Antibody Fv variants against a Mesorhizobium DUF982 domain-containing protein

Target, a DUF982 domain-containing protein from Mesorhizobium: MENNRFETPVTVKSATAGPNQLLRSAREASDYLLNSWPGKRSPKHREALQACHDALAGDKPAMNARRAFIAAAREVNVFVSDKAPA

Starting Fv, with VH and VL each numbered sequentially: VH: EVQLVQSGAEVKKPGESLKISCKGSGYRFTKYRIGWVRQMPGKGLEWMGDINAFFDAIYYSEKFKVQVTISADKSISTAYLQWSSLKASDTAMYYCARTGDDGTFAFDYWGQGTLVTVSS VL: DIVMTQTPLSLSVTPGQPASISCRSSQSLYDEFKGDQLHWYLQKPGQSPQLLIYEASSRFEGVPDRFSGSGSGTDFTLKISRVEAEDVGVYYCMQTVSGPDTFGQGTKVEIK

Computed backbone of the complex, before any changes:
């Protein structure tokens, strides 16, 4: 089982009106895609979820999942930051 | 050896329900998506949708979204395509196919097809 | 939806001669991570489709090297350097860069 952790976390809007959410891994990104997604499951959502699966299975680097997740998150306006918090 | 084995041909009447199956073997079933492709008599191929059985995430072509249900039972490595009420226009060959290997979403292995005939 | 247009729709080839099939898409098929998401299949008479070429130019395992794919962006070509009797059937291109996945109309290849 390969490491699914991101080198740098991704910050997204919370599904509720609470504070922004920090996602540190392909596991956390997949949970967000499945359980917290605010819109329709677009083609970018399909690609992001596949990339998360590939990372969790150890078939592809976690960086691929991170990039695909950010692209999907931007499309539905939940992306906040791809930089480490201060 | 990777194999996708589909359930046998079906002859049905309009209004009847149907669930056809696609069993994968020779690989880790949840690693790959299973897609369904329709081929109407004498026509080309149409993508109907696919399922990621690991996450139970289903993606439909808008054309087929209300006409069929795609599902899977990962405990027996099987994907399903299901109609609640068949129409004569559902007469076609239905293929399942696997995606996700070699860094692409190409369908690398295909089932043998299930012929569904719906006639009054 | 991305429209995939194949030309010609039918092709009659003398055995041993080359064949070329064009596939044109209504939008770019390029993915920055995976390259051009254009795939080629052959459906021989009475059989399931089989994968020939994936990602525009990569030959799937077991596919003879007389099959080659080229092109990028919106224009792609499948070439058969010397057509054999076993190559008859319908050839389809398919894109997987944007959902829904879509196929070309097919190109029927026959021996004359």
């Amino acid at each position: 089982m390969e490491n699914n952790r991101f080198e740098t976390p991704v910050t997204v809007k919370s599904a509720t009106a609470g504070p922004n959410q920090l996602l540190r891994s392909a596991r956390e990104a997949s949970d967000y895609l499945l359980n917290s997604w605010p819109g329709k499951r677009s083609p970018k959502h399909r690609e992001a979820l596949q990339a998360c699966h590939d990372a969790l299975a150890g078939d592809k680097p976690a960086m691929n999942a991170r990039r695909a997740f950010i692209a999907a998150a931007r499309e539905v306006n939940v992306f906040v930051s791809d930089k480490a918090p201060a | 050896e990777v194999q996708l084995v589909q359930s046998g041909a079906e002859v049905k009447k309009p209004g009847e329900s149907l669930k056809i199956s696609c069993k994968g073997s020779g690989y880790r079933f949840t690693k790959y998506r299973i897609g369904w492709v329709r081929q109407m008599p004498g026509k080309g191929l149409e993508w109907m949708g696919d399922i990621n059985a690991f996450f139970d995430a289903i993606y439909y072509s808008e054309k087929f979204k209300v006409q069929v249900t795609i599902s899977a039972d990962k405990s027996i490595s099987t994907a399903y395509l299901q109609w609640s009420s068949l129409k004569a226009s559902d007469t076609a060959m239905y293929y399942c196919a696997r995606t996700g290997d070699d860094g692409t979403f190409a369908f690398d292995y295909w089932g043998q097809g299930t012929l569904v005939t719906v006639s009054s | 939806d991305i429209v995939m247009t194949q030309t010609p729709l039918s092709l009659s080839v003398t055995p041993g001669q080359p064949a070329s099939i064009s596939c044109r898409s209504s939008q770019s098929l390029y993915d920055e991570f995976k390259g051009d998401q254009l795939h080629w299949y052959l459906q021989k008479p009475g059989q399931s489709p089989q994968l020939l070429i994936y990602e525009a130019s990569s030959r799937f395992e077991g596919v003879p090297d007389r099959f080659s794919g080229s092109g990028s962006g919106t224009d792609f070509t499948l070439k058969i350097s010397r057509v054999e009797a076993e190559d008859v059937g319908v050839y389809y291109c398919m894109q997987t860069v944007s959902g829904p996945d879509t196929f070309g109309q097919g190109t029927k290849v026959e021996i004359k």

Every structure and binding outcome described here is predicted by computation, not measured.

1. Q: How does VH Y59F + VL D31E compare with the starting design, the first incumbent? A: Predicted affinity falls sharply. In the incumbent, VH Y59 lies against target R41 and R46 and hydrogen-bonds to target H45, while VL D31 sits near the like-charged target E47. The variant has no reliable pose. Losing the tyrosine hydroxyl or lengthening the acid could each be responsible.

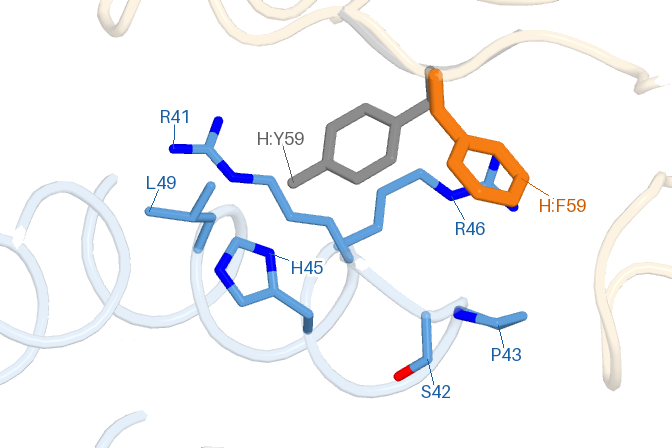
VH Y59F near target R41, H45 and R46, with the old side chain gray, the new one orange and target residues blue. Dashes in these pictures mark polar contacts in a single prediction; a bond that most other predictions lack is treated as absent in the text.

2. Q: What does VL S98D + D101Y do? A: It is computed to be strongly unfavorable. In CDR-L3, S98 only grazes target P43, but VL D101 forms a salt bridge with target R46. The new acid may fail to replace that bridge, though the modelled complex is too uncertain to tell.

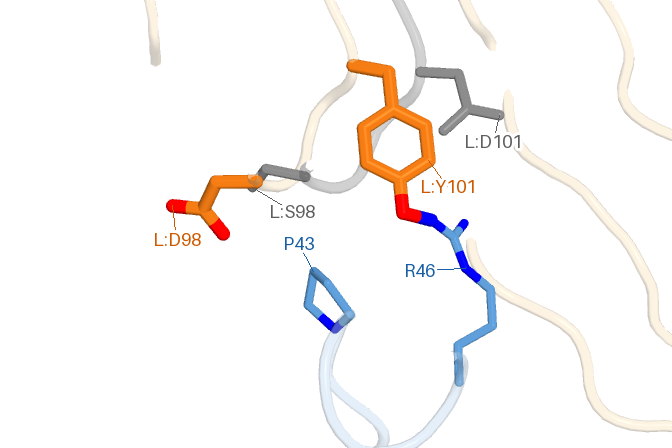
VL S98D + D101Y beside target P43 and R46.

3. Q: How does VH F54Q + VL F33Q fare? A: It is inferior by the score. VH F54 rests on target H53, and VL F33 on target R67. Flexible, polar glutamine probably substitutes poorly for a flat ring at one or both sites, but no dependable pose shows which.

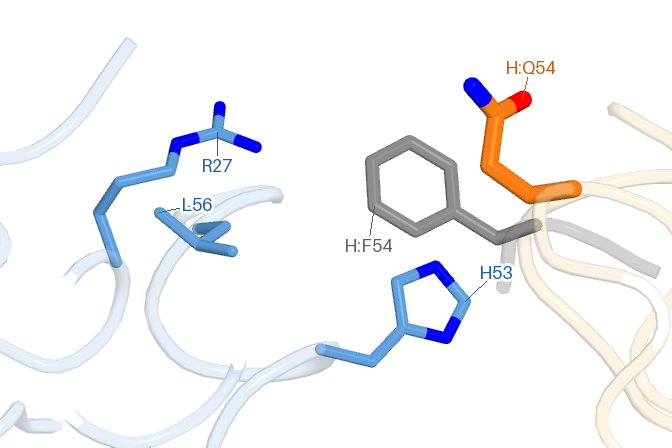
VH F54Q, laid onto the incumbent's pose, near target R27, H53 and L56.

4. Q: What follows from VH R28N + D50W? A: Predicted affinity drops steeply. Each replacement removes a salt-bridging charge: VH R28 pairs with target D59, and VH D50 with target R46. The variant cannot be placed with confidence, so lost charge pairing and tryptophan's bulk are only plausible causes.

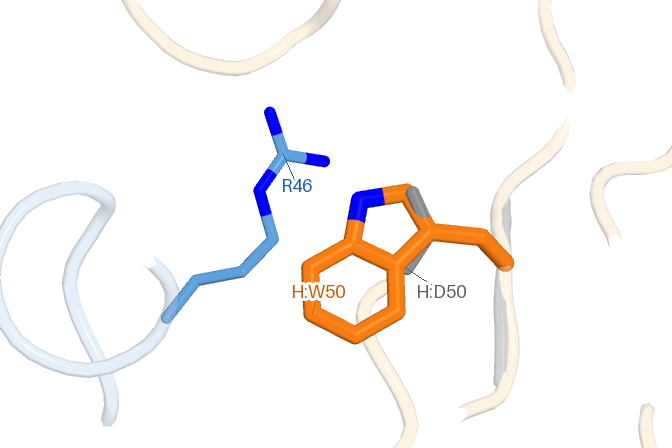
VH D50W, laid onto the incumbent's pose, beside target R46.

5. Q: What is the effect of VH D50Q + A57S? A: The pair is far inferior by the score. VH A57 only brushes target R41 and L49, whereas VH D50 offers target R46 a charge that glutamine lacks. Neutralizing the acid is the likelier cause, although it is not tested alone and the new pose is uncertain.

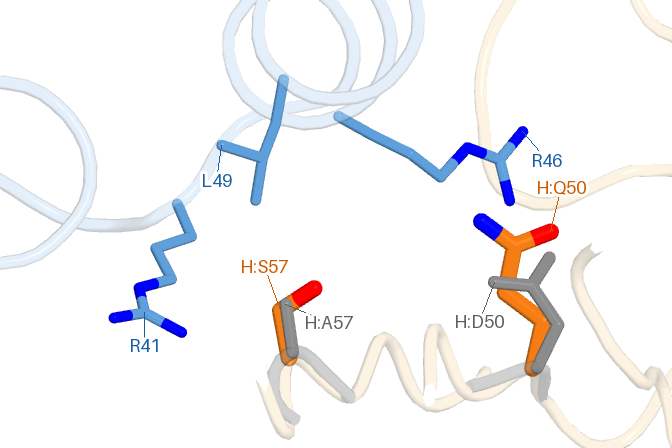
VH D50Q + A57S, laid onto the incumbent's pose, near target R41, R46 and L49.

6. Q: How does VH R33F + I58T compare? A: Predicted affinity rises greatly, and this variant becomes the incumbent. VH R33 hydrogen-bonds to target Q50 but puts a positive charge beside target R46; phenylalanine instead lies against both. VH I58 has no steady contact, while threonine there makes a backbone hydrogen bond with target R41. VH F105 also settles against target R46. Trading repulsion for packing plausibly helps, but the gain belongs to the pair.

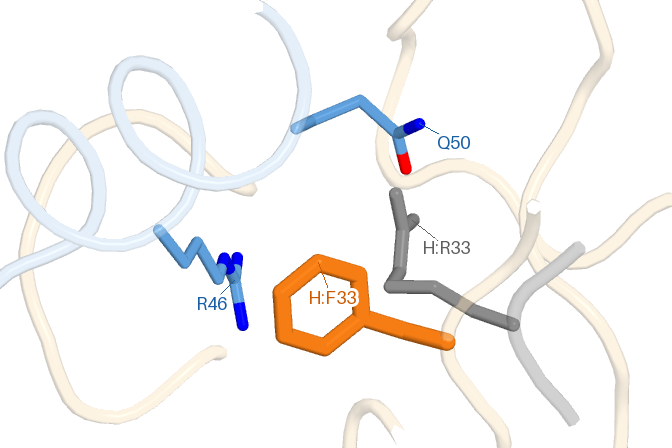
VH R33F beside target R46 and Q50.

7. Q: What does VL G99D + D101Y do to this incumbent? A: It is computed to be favorable and is carried forward. VL G99 hardly reaches target P43, but aspartate there forms a salt bridge with target R46. VL 101 exchanges its own bridge for tyrosine packing and a hydrogen bond to that arginine. The gain survives the loss of VH K31's bridge to target D59. Variant 2 also contains VL D101Y, so the tyrosine may need a well-placed acid nearby, although the VH backgrounds differ too.

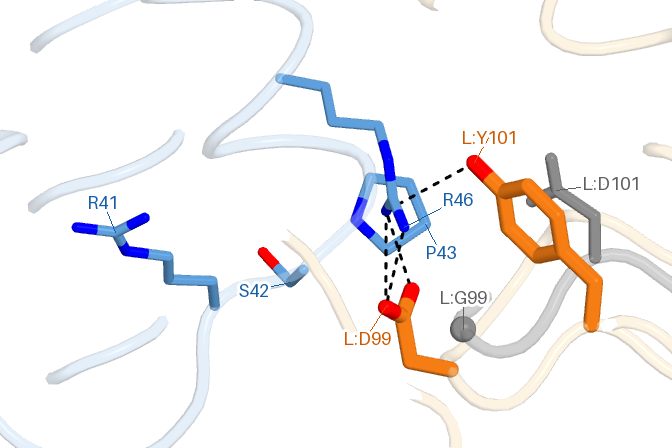
VL G99D + D101Y near target P43 and R46.

8. Q: How does VH R28K + G103S fare? A: Predicted affinity is about unchanged, and the incumbent stays. VH K28 keeps the salt bridge to target D59 and adds packing against target H53, while VH S103 loses glycine's backbone hydrogen bond to target Q50. The effects may cancel, or both may be small.

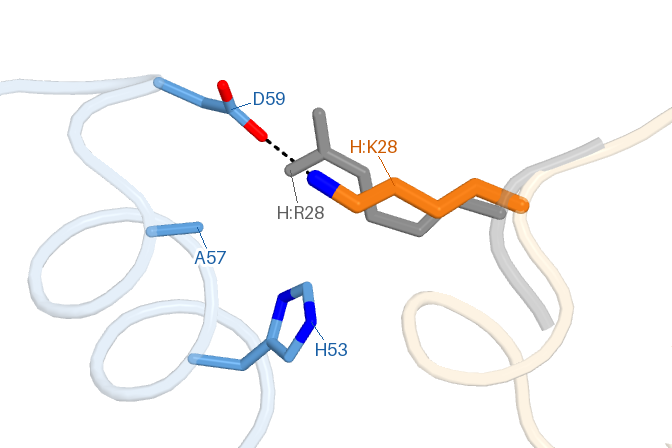
VH R28K near target H53, A57 and D59.

9. Q: What comes of VH D50W + VL T96Q? A: It is computed to be highly unfavorable. VL T96 has only a glancing contact with target P43, whereas VH D50 pairs with target R46. No trustworthy pose emerges, but together with variants 4 and 5 the result suggests that this aspartate matters.

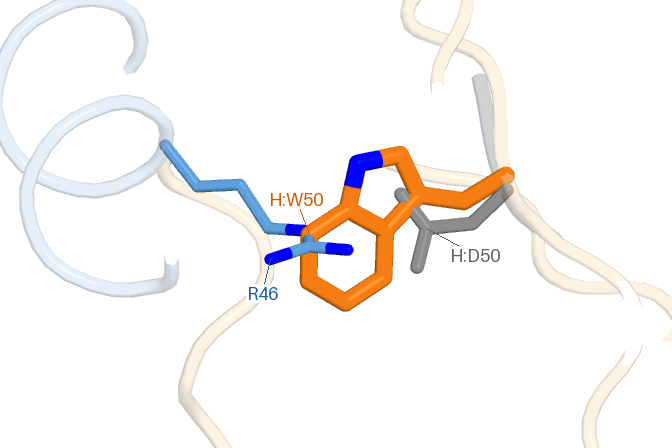
VH D50W, superimposed on the incumbent's pose, with target R46.

10. Q: Where does VH Y59E + VL Y101W stand? A: It is inferior by the score. VH E59 gains a salt bridge with target R41 but gives up tyrosine's contacts with target H45. VL W101 still lies against target R46, without the hydrogen bond, and VH T58 loses its backbone bond to target R41. The new charge pair apparently does not repay these losses.

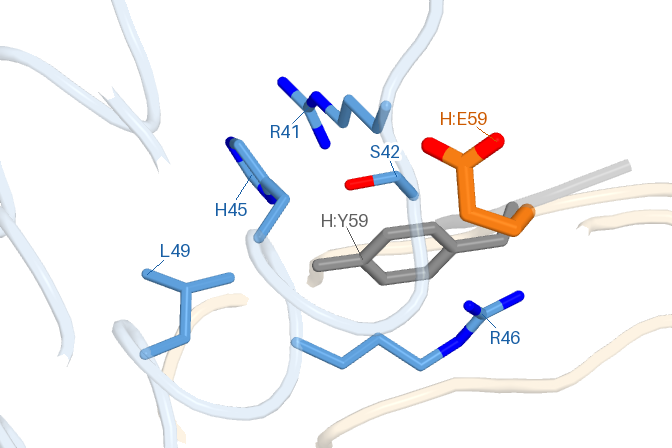
VH Y59E among target R41, H45 and R46.

11. Q: What happens with VH T58K + VL Y101R? A: Predicted affinity falls. VH K58 retains the backbone hydrogen bond to target R41, so that bond does not require threonine. VL R101 replaces tyrosine's packing and hydrogen bond with a positive charge near target R46, the more likely source of the decline.

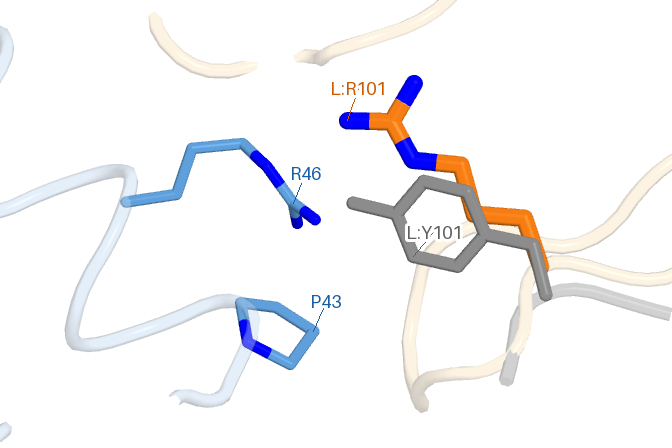
VL Y101R beside target P43 and R46.

12. Q: How does VH A57T + Y59R compare? A: By the score it is far inferior. VH A57 lightly touches target L34, R41 and L49, and VH Y59 nestles among target R41, H45 and R46. The variant's pose is unresolved, but arginine could be repelled there, and threonine might crowd alanine's site.

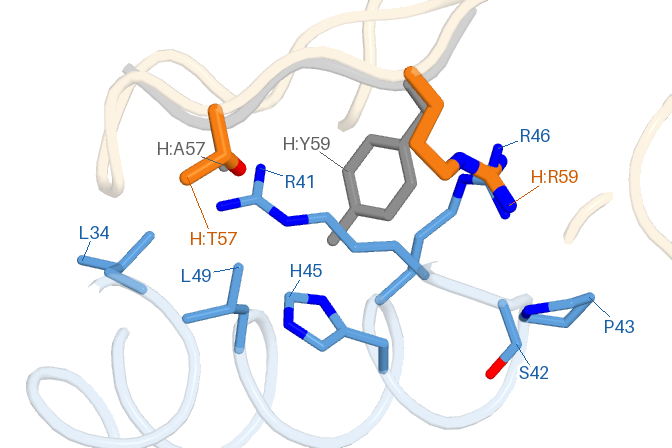
VH A57T + Y59R, laid onto the incumbent's pose, near target L34, R41, H45, R46 and L49.

13. Q: What does VH G100E + VL D99E do? A: Predicted affinity falls a long way. VH G100 skims target Q50, and glutamate there finds no steady partner. VL E99 keeps the bridge to target R46 and adds packing against target P43. These local contacts do not explain the size of the fall. Elsewhere, VH T30 and T58 lose hydrogen bonds to target H53 and R41, perhaps reflecting a shifted fit.

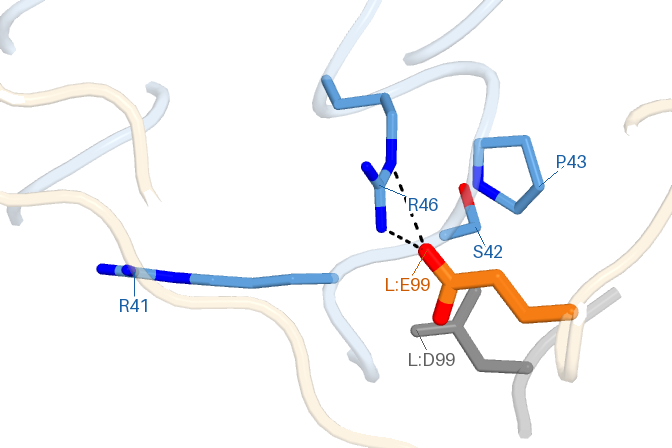
VL D99E near target P43 and R46.

14. Q: What is the effect of VH Y59R + VL T96S? A: It is computed to be very unfavorable. The tyrosine contacting target R41, H45 and R46 is removed, while VL T96 scarcely meets target P43. There is no reliable pose, but a similar outcome in variant 12, with a different partner, points toward arginine being unsuited to this basic patch.

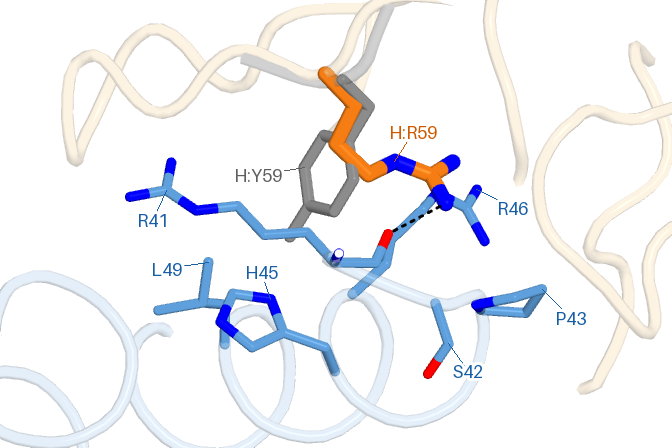
VH Y59R among target R41, H45 and R46.

15. Q: How does VL T96V + Y101K fare? A: Predicted affinity falls. Valine, like threonine, only grazes target P43. VL K101 forfeits tyrosine's packing and hydrogen bond to target R46 and brings a like charge close to it. As in variant 11, repulsion and lost contact are the probable costs.

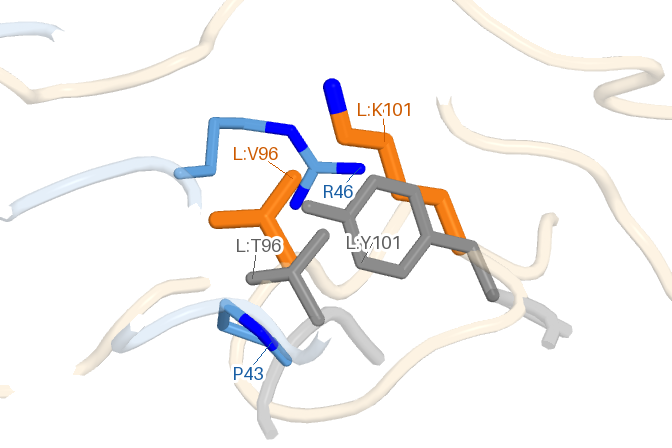
VL T96V + Y101K beside target P43 and R46.

16. Q: What follows from VH F33T + VL D99E? A: The variant is much inferior by the score. VH T33 loses the ring's contact with target R46 and just brushes target Q50. VL E99 still bridges to target R46, but the VH T30 and T58 hydrogen bonds disappear, as in variant 13. That recurrence casts suspicion on the longer acid, though the missing ring may also contribute.

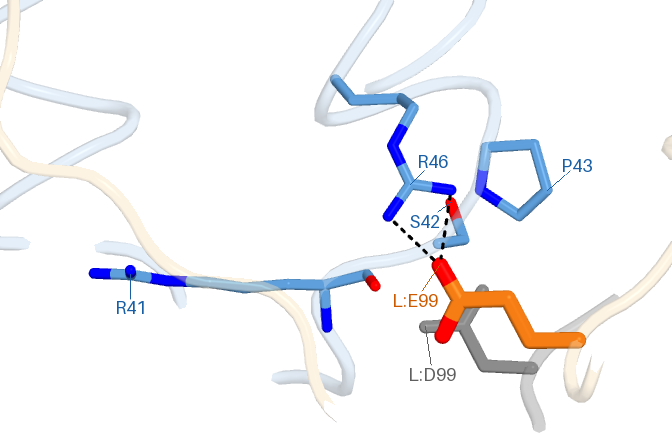
VL D99E with target R41, S42, P43 and R46.

17. Q: Where does VH F105R + VL V97I stand? A: It is computed to be roughly neutral, so the incumbent stays. VH F105, in CDR-H3, lies across target P43, R46 and E47. Arginine keeps the proline contact and forms a salt bridge with target E47, but approaches the like-charged target K44, so gains and costs may balance. VL 97 makes only marginal contact with target P43 either way.

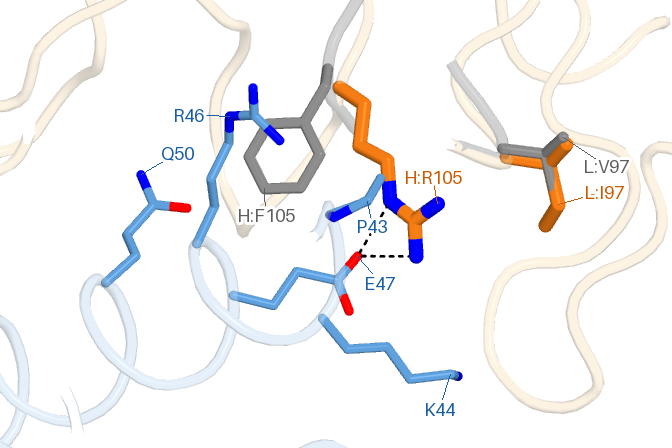
VH F105R + VL V97I near target P43, K44, R46 and E47.

The best design overall is variant 7, which carries VH R33F + I58T and VL G99D + D101Y. Its predicted affinity is far above that of the start, and its interface is modelled with confidence.

Final Fv: VH: EVQLVQSGAEVKKPGESLKISCKGSGYRFTKYFIGWVRQMPGKGLEWMGDINAFFDATYYSEKFKVQVTISADKSISTAYLQWSSLKASDTAMYYCARTGDDGTFAFDYWGQGTLVTVSS VL: DIVMTQTPLSLSVTPGQPASISCRSSQSLYDEFKGDQLHWYLQKPGQSPQLLIYEASSRFEGVPDRFSGSGSGTDFTLKISRVEAEDVGVYYCMQTVSDPYTFGQGTKVEIK

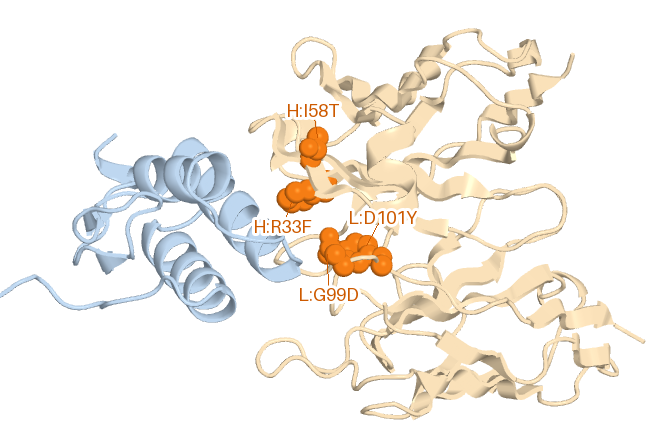
The whole final complex, with the target pale blue, the binder pale orange and side chains that differ from the start as orange spheres.

The predictions favor a binder that surrounds target R46, a helix residue, with acids and aromatic rings. Aspartates at VH 50 and VL 99 pair with its charge, VH F33 lies against it, and VL Y101 supplies both packing and a hydrogen bond. Tyrosine is also preferred at VH 59, where it spans target R41, H45 and R46.

Further along the target helix, VH F54 covers target H53, and VH F55, never varied, meets a largely hydrophobic patch including target L34, L49 and L56. Either arginine or lysine at VH 28 can pair with target D59, and VH 105 appears to accept phenylalanine or arginine.

Because replacements come in pairs, single-position preferences remain inferences. With that limit, the predictions argue against positive charge at VH 33, VH 59 or VL 101, against removing VH D50 or the aromatic rings at VH 33 and 59, and against lengthening VL D99 to glutamate, even though its salt bridge survives.